# Reading the interface of a minibinder for shikimate kinase

The starting design is a 75-residue, three-helix minibinder that lays its long second helix across shikimate kinase from Pseudomonadota.

Target sequence: MLESNNIILIGPMGAGKTTIGKQLAKKLSKQFYDSDYEIEQHTGADIPLIFELEGEEGFRKRETQVLSELVSLKNIVLSTGGGAVMEPDNRKMLADNGIIIYLKSTAEKLFSRTTGDKRRPLLQTDDRLSKIKKILEEREHVYISLANEIIDTQELSIKQITQRIIELIK

Starting binder sequence: DLRSLSYRELRRELRRRLEAAGGDSPAAAARREEIYAEFADAMALHREEMLAHTEKMWELYELDPEAYDDFLASQ

Predicted structure:
């Protein structure tokens, strides 16, 4: 019997996957991996350059290859890119090779974590929140369908979320 | 010496070499992978800048498509 002991974090940009993933990995004595980071290490290029020269299609092929390598490891915590689950092959690889946890937040919470440019007008601010809501409308059913466990992070600290995950995977 | 270059200089040189190795043939694709591999160690010296640049790209890609197009064009 093969037992990977992998934990896979899914969710949109701003959900806290990397921060929570690092803490979770430390507490469970697992190795932490971020798929975007690994794509950059594997290629030697930053992702913006990969998009510029190979397009989204090229990036998604590299993402799938890196994910296939990462899920073959054992005893890891894997933070996935926010759009990775939209590819069916990625969903199958993740589902077959670990416990998948969706870090769920409201659009408003995600918005507060992704805004870094204070020069933008309030109207542009509302526009960005609407775009986050649209992303959730397009993706959340995939996150929910794929996840083994869903953590509502809205009212929880990083420490509380980490502990909740540990309790759920026992 | 690639390791003496700044992150911006590395990106510019990598782009230049990859564009010169364009084409759809298996040989061109293999050449591009060799070029990526040549730059990997030097790029790794700039991990913080790479991660920040990628995070900025994702924010624009998902939330501000017009700024995203400008962002890529300015690279």
């Amino acid at each position: 019997m093969l037992e990977s002991n992998n934990i896979i974090l899914i969710g949109p940009m701003g959900a806290g996957k990397t921060t929570i993933g690092k803490q979770l990995a430390k507490k469970l004595s697992k190795q932490f991996y971020d798929s975007d980071y690994e794509i950059e290490q594997h290629t030697g290029a930053d992702i913006p350059l990969i998009f510029e020269l190979e397009g989204e299609e090229g990036f998604r092929k590299r993402e799938t290859q890196v994910l296939s390598e990462l899920v073959s490891l054992k005893n890891i915590v894997l933070s996935t890119g926010g759009g990775a689950v939209m590819e069916p092959d990625n969903r199958k690889m993740l589902a077959d090779n670990g416990i998948i946890i969706y870090l769920k937040s409201t659009a408003e919470k995600l918005f507060s974590r992704t805004t870094g440019d204070k020069r933008r007008p309030l109207l542009q601010t509302d526009d960005r929140l609407s775009k986050i809501k649209k992303i959730l409308e397009e993706r959340e059913h995939v996150y929910i369908s794929l996840a083994n466990e869903i953590i509502d992070t809205q009212e929880l600290s990083i420490k509380q979320i980490t502990q909740r995950i540990i309790e759920l995977i026992k | 010496d690639l390791r003496s270059l700044s992150y911006r200089e590395l990106r510019r040189e990598l782009r230049r070499r990859l564009e010169a190795a364009g084409g759809d043939s298996p040989a061109a694709a293999a050449r591009r992978e060799e070029i990526y591999a040549e730059f990997a160690d030097a790029m790794a010296l700039h991990r913080e800048e790479m991660l920040a640049h990628t995070e900025k790209m994702w924010e624009l890609y998902e939330l501000d498509p017009e700024a995203y197009d400008d962002f890529l064009a300015s690279q």

Helix 1 of the binder faces target residues A45 to L53. Helix 2 runs past target Y37, E40 and F51 toward M13 and R139, and helix 3 touches target P48 and K131. All structures and binding outcomes here are computed predictions, not laboratory measurements.

Each variant adds substitutions to the baseline, the best binder so far, and is compared with it.

## Around the target's acidic face

What happens with L to M at position 18 and L to H at position 51?

Result: Predicted binding is weaker, and the baseline stays. M18 on helix 1 still touches target L53, while H51 on helix 2 keeps target Y37 and adds a hydrogen bond to E40. Binder M57, however, loses target I47 and F51. That lost nonpolar packing may outweigh the new bond.

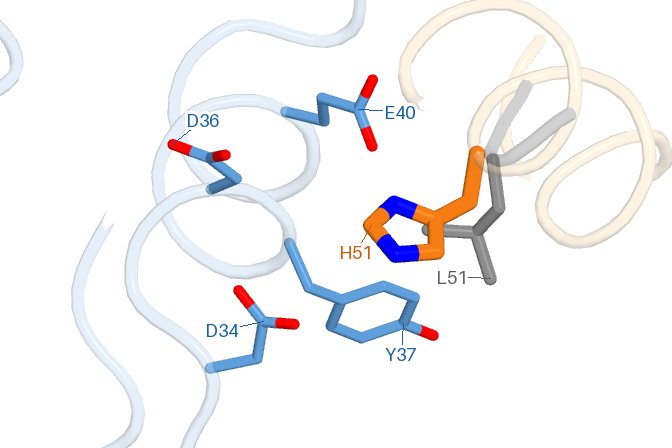
L to H at position 51 near target Y37 and E40, with the old side chain gray, the new one orange and target residues blue. These views use one predicted model apiece and draw its polar contacts as dashes; the description keeps to bonds found in a majority of the models.

What about E to R at position 19 with E to D at position 48?

Result: The pair is predicted to be beneficial and becomes the baseline. On helix 1, E19 puts a negative charge beside target E52, whereas R19 forms a salt bridge with it and still touches L53. Turning repulsion into attraction is the likely explanation, since binder position 48 has no stable contact before or after.

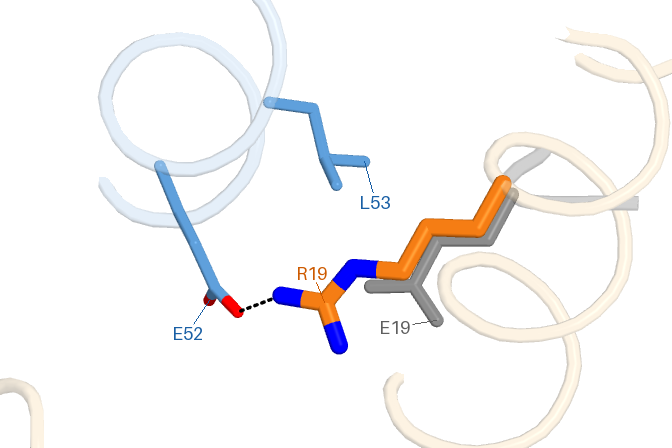
E to R at position 19, with target E52 and L53.

How does the binder fare with M to L at position 50 and Y to F at position 61?

Result: The variant is computed to be strongly unfavorable and is dropped. On helix 2, L50 retains contact with target E40 and D46, and F61 with target F51 and E56. Phenylalanine lacks the hydroxyl that bonds to target E56. That loss, or a poorer fit of branched leucine, may be responsible.

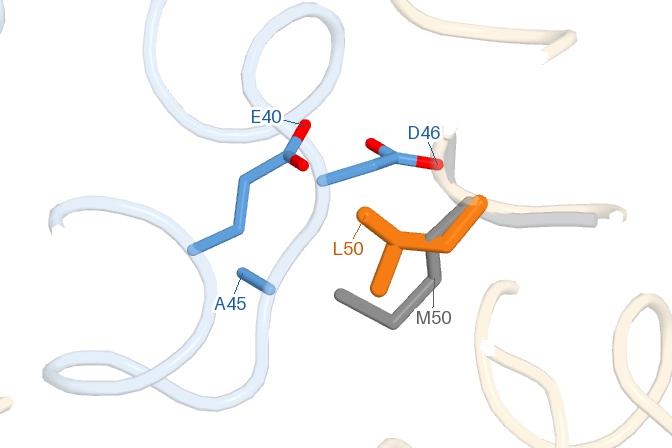
M to L at position 50, with target E40, A45 and D46.

## Along helix 2 and the loop beyond

What follows from H to Q at position 53 and L to D at position 63?

Result: Predicted binding is much weaker, so neither is kept. Q53 only grazes target P48, on which the histidine rests. Binder L63 sits among target M13, T114, K131 and I132; aspartate trades that packing for a hydrogen bond to T114 and a salt bridge to R128. These polar links may be poor compensation in a partly greasy site.

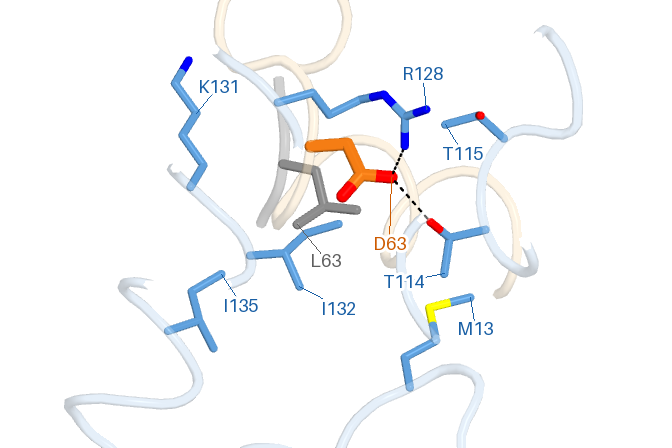
L to D at position 63, with target M13, T114, R128, K131 and I132.

What is the effect of A to I at position 44 and R to G at position 47?

Result: The pair is predicted to be advantageous and is carried forward. I44 reaches target Q41, where alanine has no lasting contact. G47 gives up arginine's hydrogen bonds to target Y37 and Q41, while binder L51 gains contact with target D36 and a backbone hydrogen bond with E40. Glycine usually destabilizes helices, but removing a long side chain may let this one settle closer.

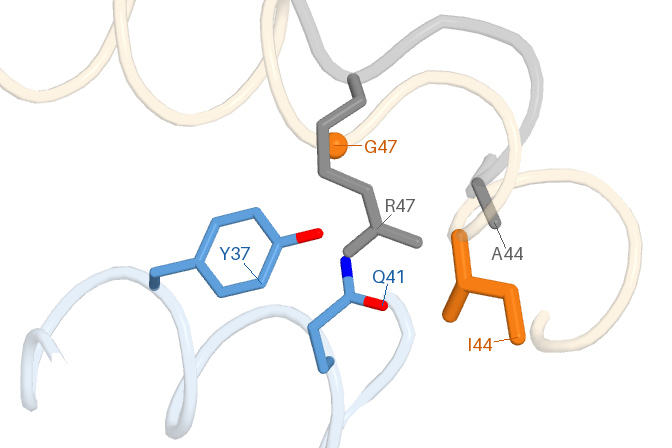
R to G at position 47 and A to I at position 44, with target Y37 and Q41.

What comes of D to N at position 64 and A to M at position 67?

Result: The change is predicted to be neutral, and the baseline stands. Loop residue D64 only brushes target K131, and N64 has no regular partner. On helix 3, M67 reaches target R120, which alanine does not, without evident net benefit.

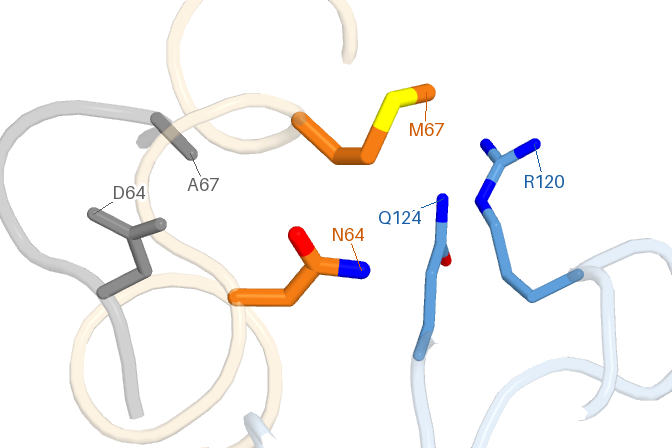
D to N at position 64 and A to M at position 67 near target R120 and Q124, with the old binder laid onto the new pose.

## Target D46 and its neighbors

How do R to E at position 11 and Y to F at position 68 compare with the baseline?

Result: The variant is inferior by the score and is set aside. R11 on helix 1 forms a salt bridge with target D46 and touches L49; E11 instead sets acid against acid. The repulsion plausibly outweighs the new contact between F68, on helix 3, and target F51.

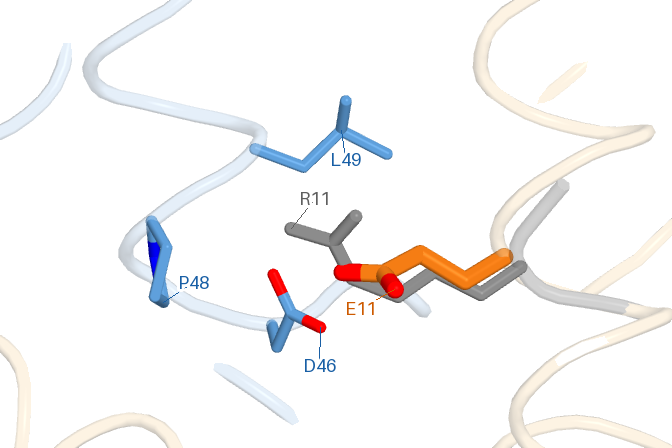
R to E at position 11, with target D46, P48 and L49.

What happens with R to M at position 11 and T to L at position 54?

Result: The pair is predicted to be highly deleterious and is discarded. The binder cannot be placed reliably, so its new contacts are unknown. Methionine cannot reproduce the salt bridge to target D46, nor can leucine's side chain replace T54, mid-helix 2, in hydrogen bonding to target E40 and the I47 backbone. Either loss could matter.

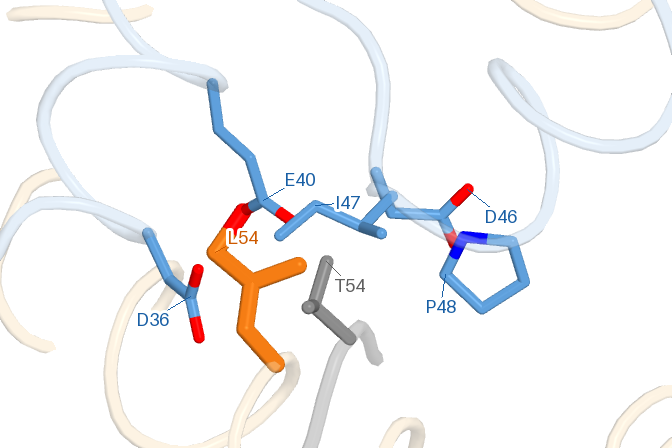
T to L at position 54, with target E40, D46 and I47.

What about Y to F at position 36 with W to H at position 58?

Result: Predicted binding is far weaker, leaving the baseline unchanged. On helix 2, F36 still lies against target T43 and A45 but loses the hydrogen bond to E54. H58 touches target M13 in place of tryptophan's bond to D36 and packing against F51 and F59. Both original rings combine packing with a polar bond, and either may be missed.

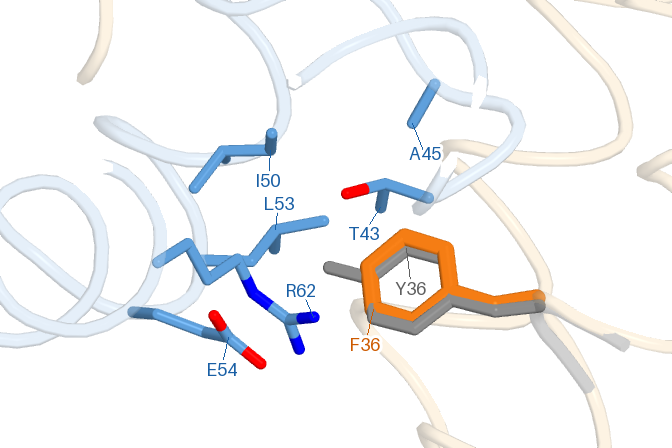
Y to F at position 36, with target T43, A45 and E54.

## Charged and nonpolar contacts across the helices

How does the binder fare with L to R at position 18 and E to Q at position 62?

Result: The variant is computed to be very unfavorable and is not kept. R18 retains target L53 and gains a salt bridge to E54, but approaches the target's positive R62. Near the end of helix 2, uncharged Q62 loses the salt bridge to target R139 and hardly reaches I135. The new ion pair apparently cannot offset these costs.

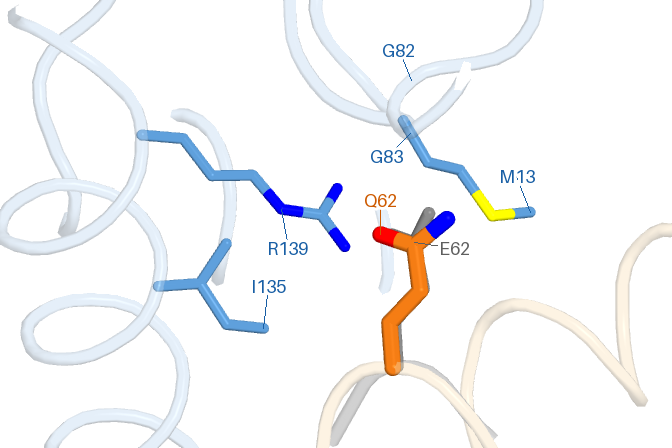
E to Q at position 62, with target M13, I135 and R139.

What follows from R to E at position 11 and F to L at position 71?

Result: The pair is predicted to be severely damaging and is dropped. E11 again replaces the salt bridge to target D46 with like charges, and binder T54 loses its bond to the target's I47 backbone. Position 71 on helix 3 has no stable contact either way, so contacts leave its role unexplained.

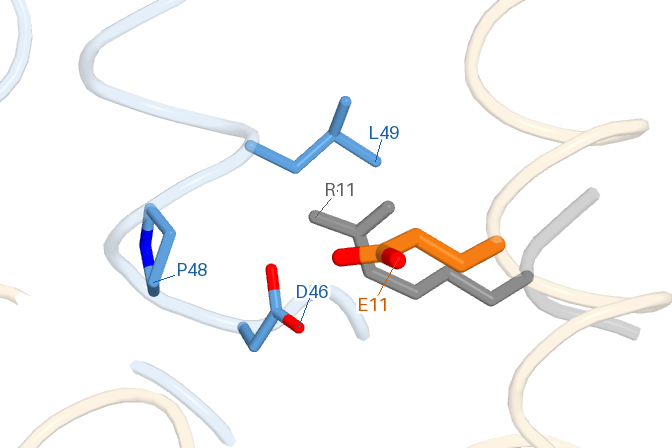
R to E at position 11, beside target D46, P48 and L49.

What is the effect of L to F at position 14 and L to K at position 63?

Result: Predicted binding is much weaker, and the baseline holds. F14 on helix 1 keeps target A45 and L49 and adds G44. K63 retains target R128 and K131, gaining a backbone hydrogen bond to the latter, but loses I132. Lysine may be ill suited between two basic residues, though the bulk of F14 could also contribute.

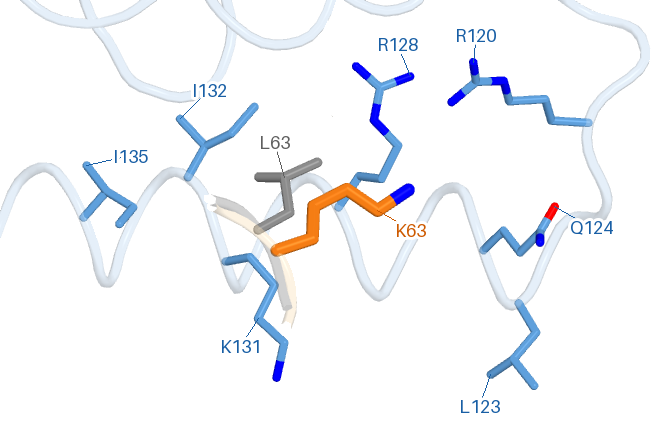
L to K at position 63, with target R128, K131 and I132.

What comes of E to R at position 33, T to H at position 54 and L to N at position 72?

Result: The variant is far inferior by the score and is discarded. No dependable pose emerges, so only the old contacts offer clues. E33 on helix 2 pairs with target R62 despite nearby E54, binder T54 bonds to target E40 and I47, and L72 on helix 3 touches target E52. Both variants replacing T54 lack a reliable pose, suggesting that larger residues fit poorly there.

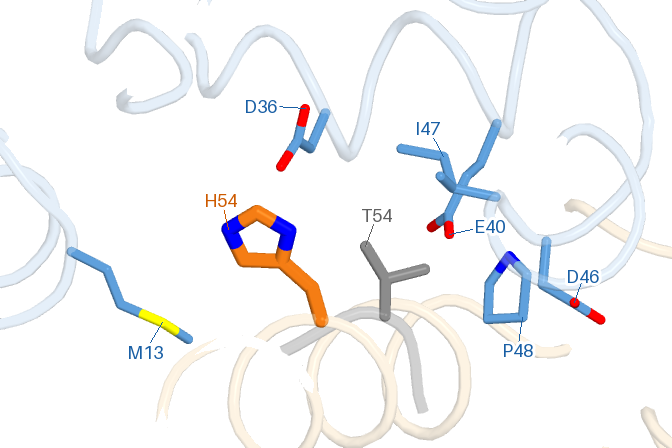
T to H at position 54 near target E40 and I47, with the variant laid onto the earlier design's pose.

What happens with I to L at position 44, E to R at position 62 and F to Y at position 71?

Result: The set is predicted to be deleterious and is not adopted. L44 keeps target Q41 and adds G44, while binder position 71 remains without a steady partner. The likeliest cost is at binder position 62, where a salt bridge to target R139 becomes a meeting of positive charges.

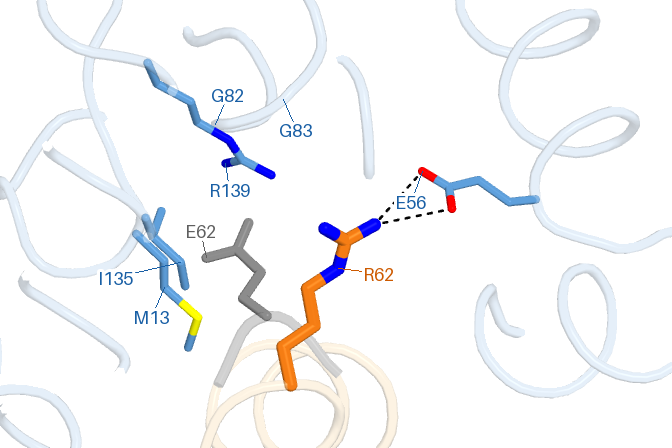
E to R at position 62, with target M13, I135 and R139.

How does the binder fare with R to K at position 15, L to Y at position 60 and Y to F at position 68?

Result: Predicted binding is stronger, and this variant becomes the baseline. K15 on helix 1 preserves the salt bridge to target E52 and contact with L49. Two previously unengaged positions find partners: Y60 on helix 2 rests against target D117 and hydrogen bonds to it, and F68 meets target F51. The broader interface probably helps, although no single substitution can be credited.

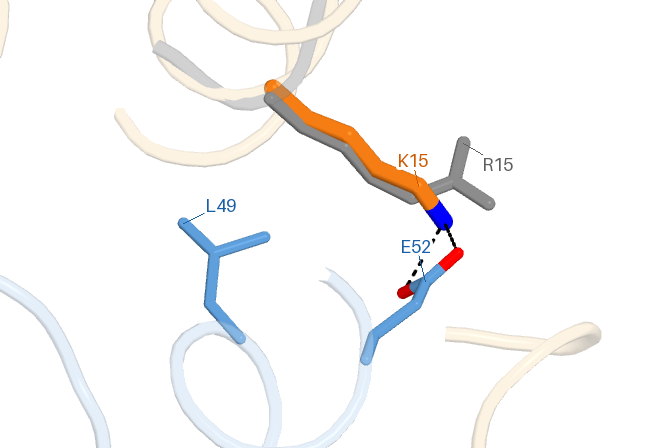
R to K at position 15, with target L49 and E52.

## The whole interface

This last baseline is the best design, with predicted binding far stronger than at the start and a confidently modelled interface. Its new residues are K15, R19, I44, G47, D48, Y60 and F68.

Final binder sequence: DLRSLSYRELRRELKRRLRAAGGDSPAAAARREEIYAEFADAMILHGDEMLAHTEKMWEYYELDPEAFDDFLASQ

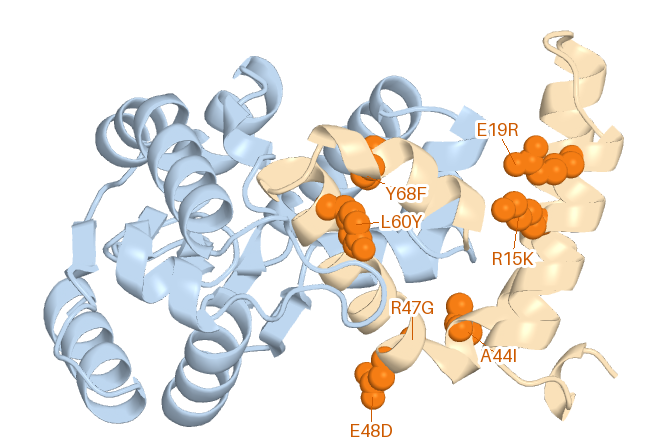
The final complex, with the target pale blue, the binder pale orange and side chains that differ from the start as orange spheres.

Because substitutions come in groups, preferences at single positions are inferences. On helix 1, the predictions favor positive side chains at 11, 15 and 19, facing target D46 and E52. On helix 2, they favor a small hydrogen-bonding threonine at 54, an acid at 62 for target R139, and nonpolar leucine at 63 near target I132. Aromatic residues that also hydrogen bond suit binder positions 36, 58, 60 and 61, each opposite a target acid. Isoleucine at 44 with glycine at 47 is favored, and phenylalanine at 68 can add packing against target F51.

The predictions disfavor acids facing target D46 or E52, losing the negative charge at binder position 62, either charge at 63, bulk at 54, and stripping the polar bonds from the aromatic residues of helix 2.